The target is a four helix bundle protein from Segetibacter aerophilus.

Target sequence: MVILGIPIHKTVTKFELQKGTKKFHVDVLKLCTYYPKNAAGYETAKQLIRAAGSVGANYRAACRGKSKADFIYKIEVVLEEADKSLYWLEISKEAELLPLSE

Starting nanobody, numbered sequentially along the chain: EVQLVESGGGLVQAGGFLRLSCELRGSTSFLVLAAWFRQAPGKEREFVAGMGLFPLYAEFVKGRFTISRDNAKSTVYLQMSSLKPEDTAIYFCARLQGPLVSVFPEAYKYWGRGTQVTVSS

The predicted pose of the binder on its target:
Amino acid sequence: MVILGIPIHKTVTKFELQKGTKKFHVDVLKLCTYYPKNAAGYETAKQLIRAAGSVGANYRAACRGKSKADFIYKIEVVLEEADKSLYWLEISKEAELLPLSE
Amino acid sequence: EVQLVESGGGLVQAGGFLRLSCELRGSTSFLVLAAWFRQAPGKEREFVAGMGLFPLYAEFVKGRFTISRDNAKSTVYLQMSSLKPEDTAIYFCARLQGPLVSVFPEAYKYWGRGTQVTVSS
């Protein structure tokens, strides 16, 4: 698992991470317009959107953390939700729920 | 066995443009996940940009570089513009181990050989 919980010092700002996670959420919403309109498409898209939204939401919550422990906990949630997002994307590809590339 | 092949480096004048490519050969992943690092002589390898589930850029990039991917070609691109002499370095591609980019070189196991970028004044 990639460790985003490693402190992001002066290399990458909180603003850049919030921008990136927001872009991911928006990209997923756009991607979901391509899912088939059947049970497999609906359920898979729903799960992907939920996980992608949680990445952004939990990262924003981590930025407001009160302690180092609270920050680490919330970053672990971000990592978990990112892994879930990747899983649903892999399932979408393997089950051929989306057209080719995007 | 995953192999990373960088290309697109070269000599360019300040203010110029280059596009670096990183092809991940032997990858079974449908999604190309890779990051770019650079190393100038006498310096440590430093993060430039990475493409995980979303792009991430080092602060010094300041909008000058854009990272993108082409999953069909298993390739990640770094479009570099407004190049400066201090951008001179060997640019290395590294494969992500998970969905999110790390800025630390120690988090990466698979690296390319690097491609030289030289920016003259």
């Amino acid at each position: 698992m990639v460790i985003l919980g490693i402190p992001i010092h002066k290399t990458v700002t909180k603003f850049e991470l919030q921008k990136g996670t927001k872009k991911f959420h928006v990209d997923v919403l756009k991607l979901c317009t391509y899912y088939p309109k059947n049970a497999a498409g609906y359920e898979t898209a729903k799960q992907l959107i939920r996980a992608a939204g949680s990445v952004g939401a939990n990262y924003r919550a981590a930025c407001r953390g009160k302690s180092k422990a609270d920050f680490i906990y919330k970053i672990e949630v971000v990592l978990e939700e990112a892994d879930k997002s990747l899983y649903w994307l892999e399932i979408s590809k393997e089950a051929e729920l989306l057209p080719l590339s995007e | 066995e995953v192999q990373l092949v960088e290309s697109g480096g070269g000599l360019v004048q300040a203010g110029g443009f280059l596009r670096l490519s990183c092809e991940l050969r032997g990858s079974t992943s449908f999604l190309v996940l890779a990051a770019w690092f650079r190393q100038a002589p006498g310096k440590e390898r430093e993060f430039v940009a990475g493409m995980g589930l979303f792009p991430l850029y080092a602060e010094f990039v300041k909008g000058r570089f854009t990272i993108s991917r082409d999953n069909a070609k298993s390739t990640v691109y770094l479009q570099m513009s407004s190049l400066k002499p201090e951008d001179t370095a060997i640019y290395f591609c590294a494969r992500l181990q998970g969905p999110l980019v790390s800025v630390f070189p120690e988090a990466y196991k698979y690296w390319g050989r690097g491609t030289q970028v030289t920016v003259s004044s």

All structures and binding changes here come from a computer model's assessment of each variant, not from experiments.

The first mutant carries L53E and Q97N, and the predicted loss is large: the model cannot place the nanobody reliably. In the parent, CDR2 residue L53 lies against the target's F24 and A82, while Q97 makes no lasting contact. Burying a charge there is probably costly, though the mutations aren't tested separately.

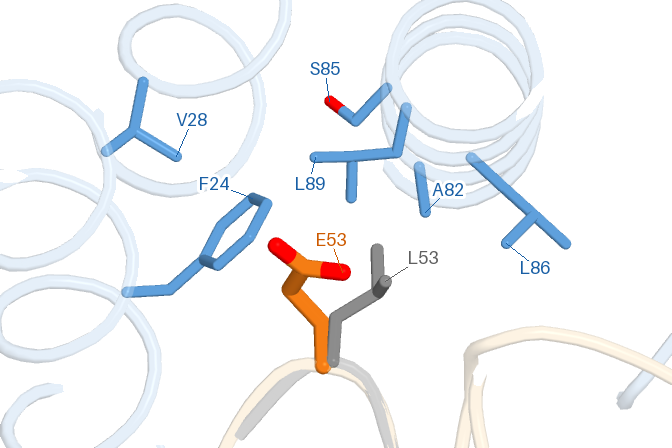
L53E overlaid on the parent's pose near F24 and A82, with the old side chain gray, the new one orange and target residues blue. Dashes in these pictures mark polar contacts in a single prediction; some don't hold up in repeat predictions, and the text doesn't count them.

Q97Y with S102F is predicted to diminish binding sharply, and the pose becomes uncertain. Both sit in CDR3 and contribute few contacts, S102 only grazing the target's I3. Aromatic rings might crowd the loop, but the contacts offer no explanation.

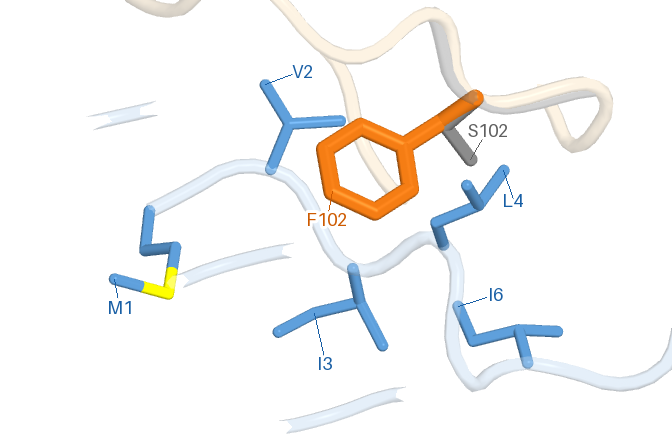
S102F overlaid on the parent's pose beside target residues V2, I3 and L4.

With F54Y, G98K and P99I, predicted affinity decreases steeply and no dependable complex emerges. The parent's F54 rests on the target's G20, T21 and F24, and its P99 on A82, D83 and L86, while G98 has no regular partner. An added hydroxyl or a branched side chain could disturb either patch.

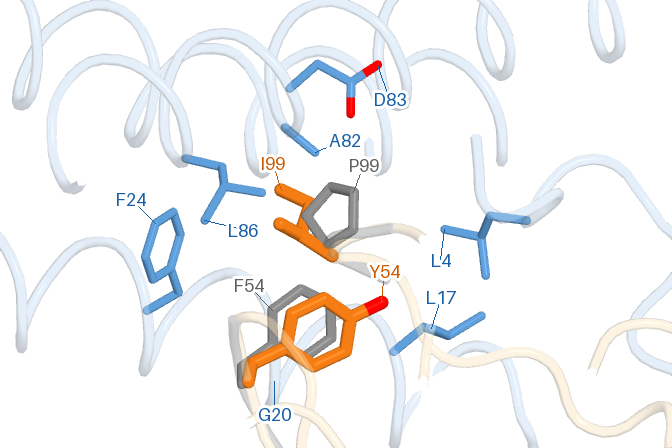
F54Y and P99I overlaid on the parent's pose near the target's G20, F24, A82 and L86.

Combining P55F, L100Y and V103S makes the modelled interaction much weaker, with the binding mode unresolved. These nanobody residues originally touch the target's K23 (P55), L4, L79 and A82 (L100), and T11 (V103). Each changes size or polarity, so any could be responsible.

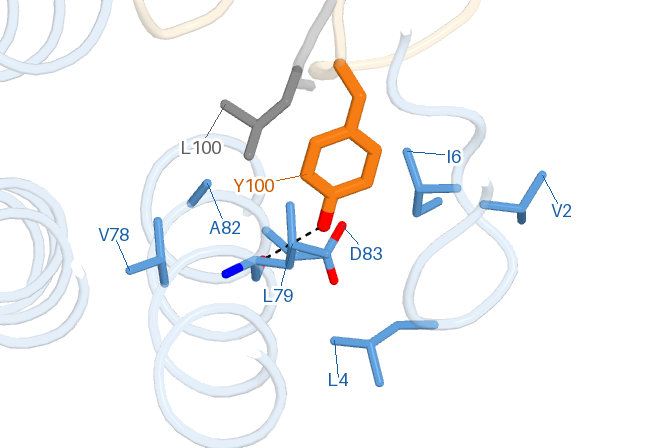
L100Y among target residues L4, L79 and A82.

S102N alone leaves predicted binding essentially unchanged. Asparagine sits more fully against the target's I3 than serine does, but extra contact at this margin seems to add little. The parent stays as it is.

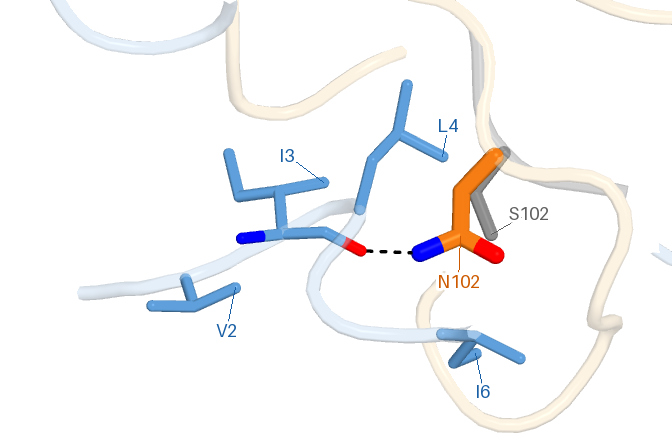
S102N next to the target's I3 and L4.

For L100K, the predicted effect is strongly negative, and the model settles on no clear pose. The nanobody's leucine nestles among the target's L4, L79 and A82, where a charged amine would probably lose water without finding a partner. As a single mutation, this is direct evidence that the position matters.

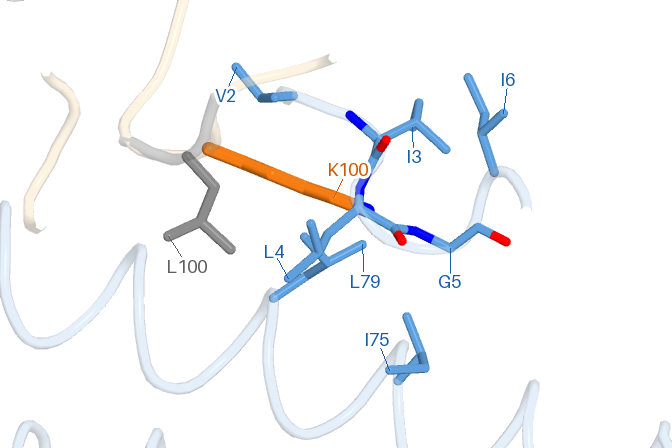
L100K overlaid on the parent's pose near target residues L4, I6 and L79.

F30D and E59W bring a major predicted loss and an unreliable placement. In CDR1, F30 covers the target's L86, L89, E90 and K93, so aspartate would remove a ring and put negative charge near E90. The nanobody's E59 touches target T13 and forms a backbone-to-backbone hydrogen bond with T11, which bulky tryptophan might disturb.

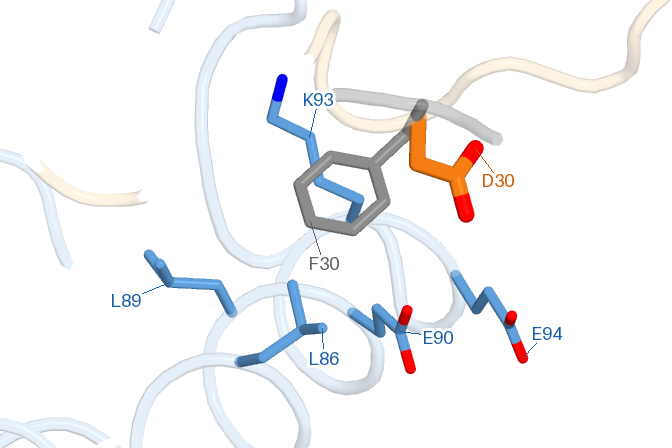
F30D beside the target's L86, L89, E90 and K93.

Pairing F30L with P99A gives a predicted gain. L30 shifts to the target's K93, E94 and L100, while A99 keeps A82 and L86 but lets go of D83. The nanobody's L33 and L53 now reach target L86 too. Smaller side chains may let the loops settle around that leucine, though neither mutation can claim the credit alone. This mutant becomes the parent.

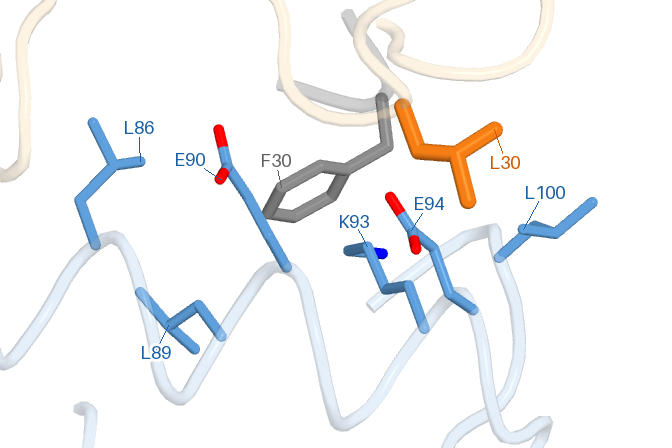
F30L near target residues K93, E94 and L100.

Predicted affinity decreases greatly with L53S and S102I, leaving the pose in doubt. The nanobody's L53 now spans the target's F24, A82 and L86, whereas S102 merely brushes V2. Shrinking leucine to serine probably leaves a gap in the hydrophobic contact, although isoleucine may also contribute.

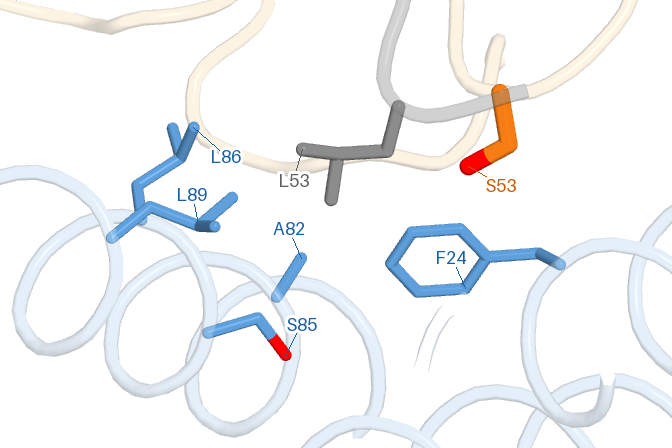
L53S facing the target's F24, A82 and L86.

The modelled interaction gets far weaker with L56I, A58P and A99V, and no convincing complex forms. In the parent, L56 leans on target L17, A58 skims T11, and A99 fits against A82 and L86. Branching close to the backbone could spoil either fit, and proline could reshape CDR2 beside E59.

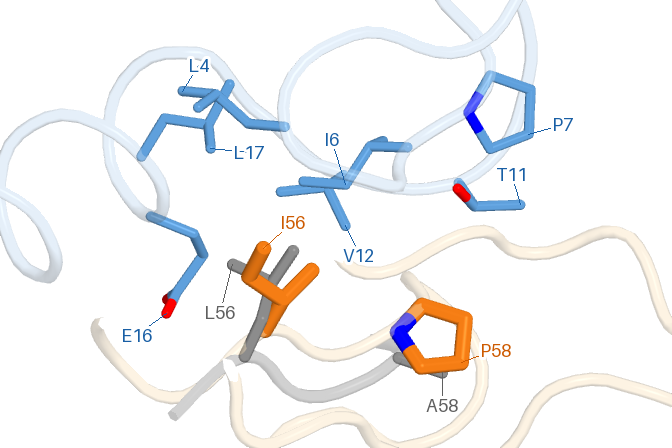
L56I and A58P near target residues T11, V12 and L17.

L30V, L53Q and Y57F together are predicted to diminish binding severely, with no trustworthy pose. Valine shortens the side chain reaching the target's K93 and E94, and phenylalanine alters a glancing contact with T11 and V12. Glutamine is another polar replacement for the nanobody's L53, fitting a preference for hydrophobicity there without isolating it.

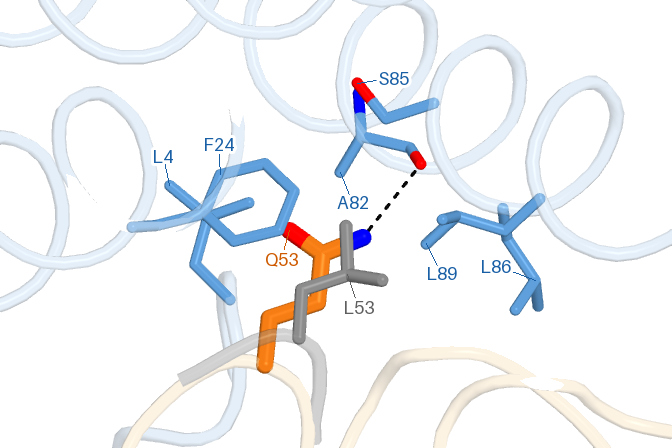
L53Q beside the target's F24, A82 and L86.

G98R is predicted to boost binding. Glycine only grazes the target's L86, whereas arginine lies along D83 and forms a salt bridge with it. Complementary charge is the likely reason; the earlier lysine here came with other mutations, so it is no fair comparison. R98 joins the parent.

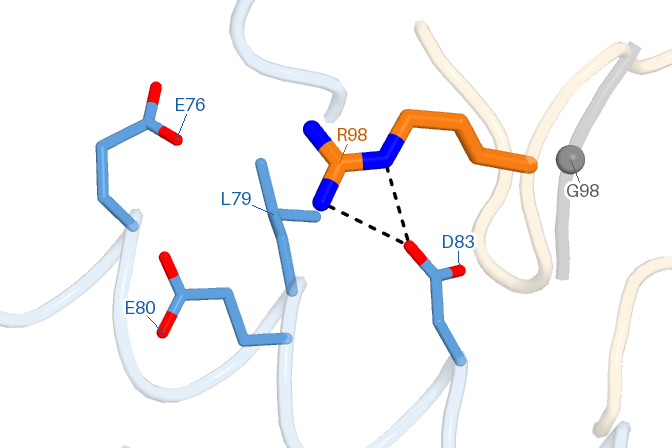
G98R with target residues L79, E80 and D83.

With L31Y and S102N, predicted affinity increases. The nanobody's L31 touches the target's L89 and K93, and tyrosine extends that coverage to L86 and E90. N102 trades serine's hydrogen bond to the backbone of target L4 for contact with V2, and the nanobody's F104 loses L4. Since S102N was neutral in an earlier parent, the broad ring is the likelier contributor. Both mutations carry forward.

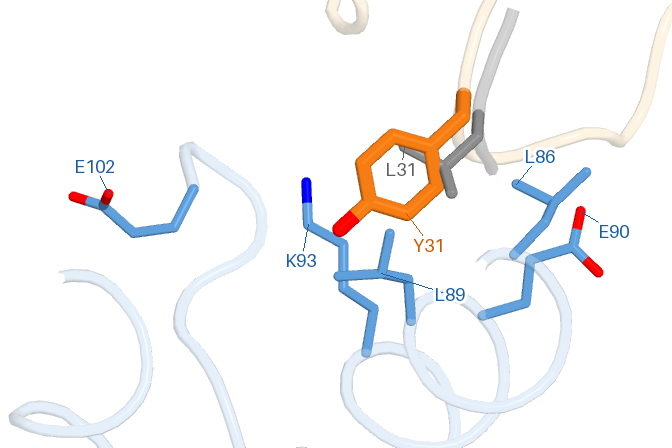
L31Y against the target's L86, L89, E90 and K93.

Y31H plus L56A produces a large predicted loss. H31 hydrogen bonds to target E90 through both backbone and side chain, but gives up K93. A56 loses target L17 and scarcely reaches V12. Elsewhere, the nanobody's F47 loses T11 while F104 picks up P7. The new hydrogen bonds apparently cannot make up for the lost packing.

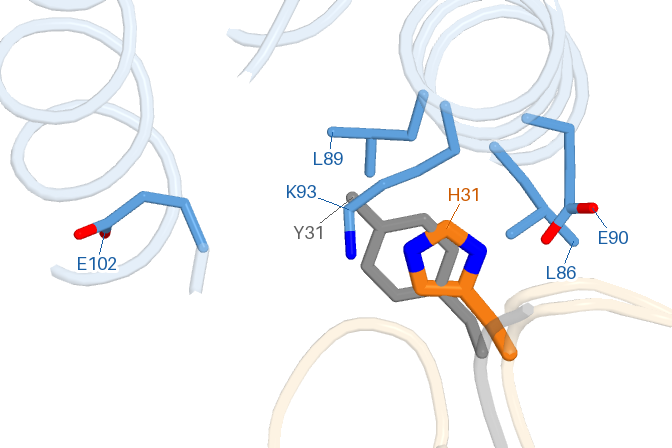
Y31H near target residues L86, L89, E90 and K93.

For A99L with L100K, the predicted effect is heavily negative and the pose is again undetermined. A99 sits against the target's A82 and L86, its backbone now hydrogen bonding to D83, and leucine may be too large there. Lysine replaces the leucine covering target L79 and A82, a change already damaging by itself, so it could explain the whole result.

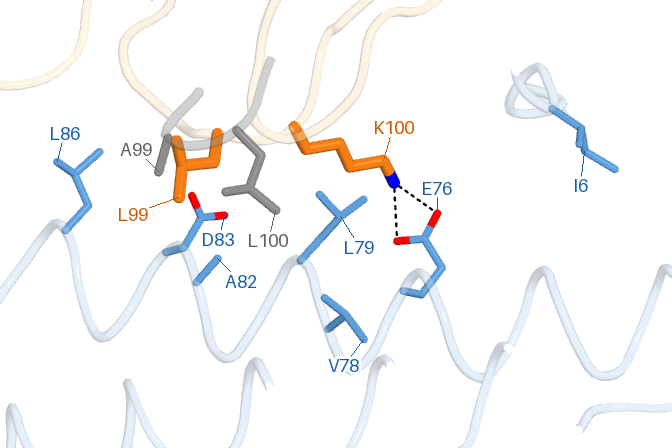
A99L and L100K near the target's L79, A82, D83 and L86.

S29G, L30H and F104L make the modelled interaction stronger. Where L30 touches only the target's K93, H30 also contacts E90 and E94, hydrogen bonding to E90 through its backbone and to E94 through its side chain. The nanobody's Y31 gains a backbone hydrogen bond to E90, which G29 just brushes, and L104 gives up phenylalanine's contact with target M1. A better polar match for CDR1 is plausible, though no mutation is isolated. All three are kept.

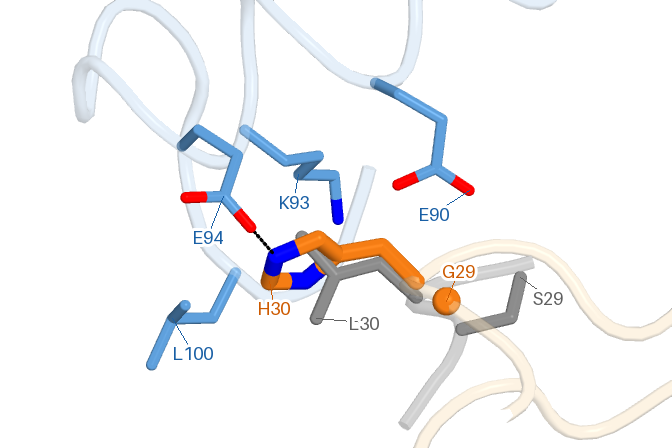
L30H and S29G beside target residues E90, K93 and E94.

This mutant is the best design overall, with a confidently modelled interface and a large predicted gain over the start. It carries S29G, F30H, L31Y, G98R, P99A, S102N and F104L.

Final sequence: EVQLVESGGGLVQAGGFLRLSCELRGSTGHYVLAAWFRQAPGKEREFVAGMGLFPLYAEFVKGRFTISRDNAKSTVYLQMSSLKPEDTAIYFCARLQRALVNVLPEAYKYWGRGTQVTVSS

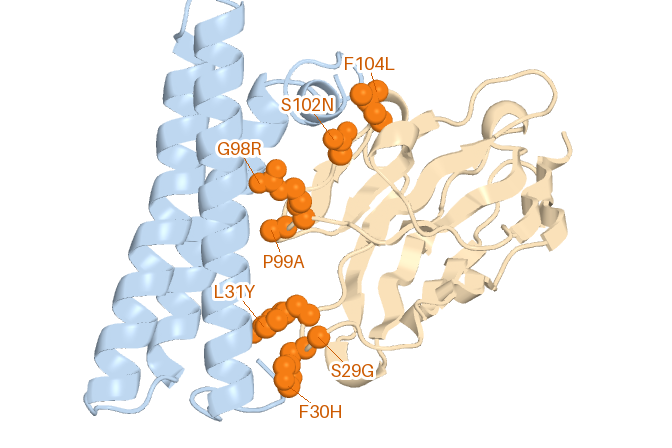
The final complex, with the target pale blue, the nanobody pale orange and side chains that differ from the start as orange spheres.

The predictions favor a binder that covers the target's hydrophobic helix faces. The nanobody's L53 and F54 meet target F24 and its surroundings, L56 meets L17, L33 meets L86, and L100 meets L79 and A82. A small alanine suits position 99, against target A82 and L86, while a broad tyrosine at 31 spans L86, L89 and K93. Along the target's loop, framework residue F47 rests on T11 and V12, and E59 pairs its backbone with T11.

Around that core, the model favors partners for the target's acids: arginine at 98 for D83, and hydrogen bonds from H30 and the CDR1 backbone for E94 and E90. The clearest thing to avoid is lysine at binder position 100. Polar residues at 53, aspartate at 30, alanine at 56 and larger side chains at 99 also accompany predicted losses, though only ever in combination with other mutations.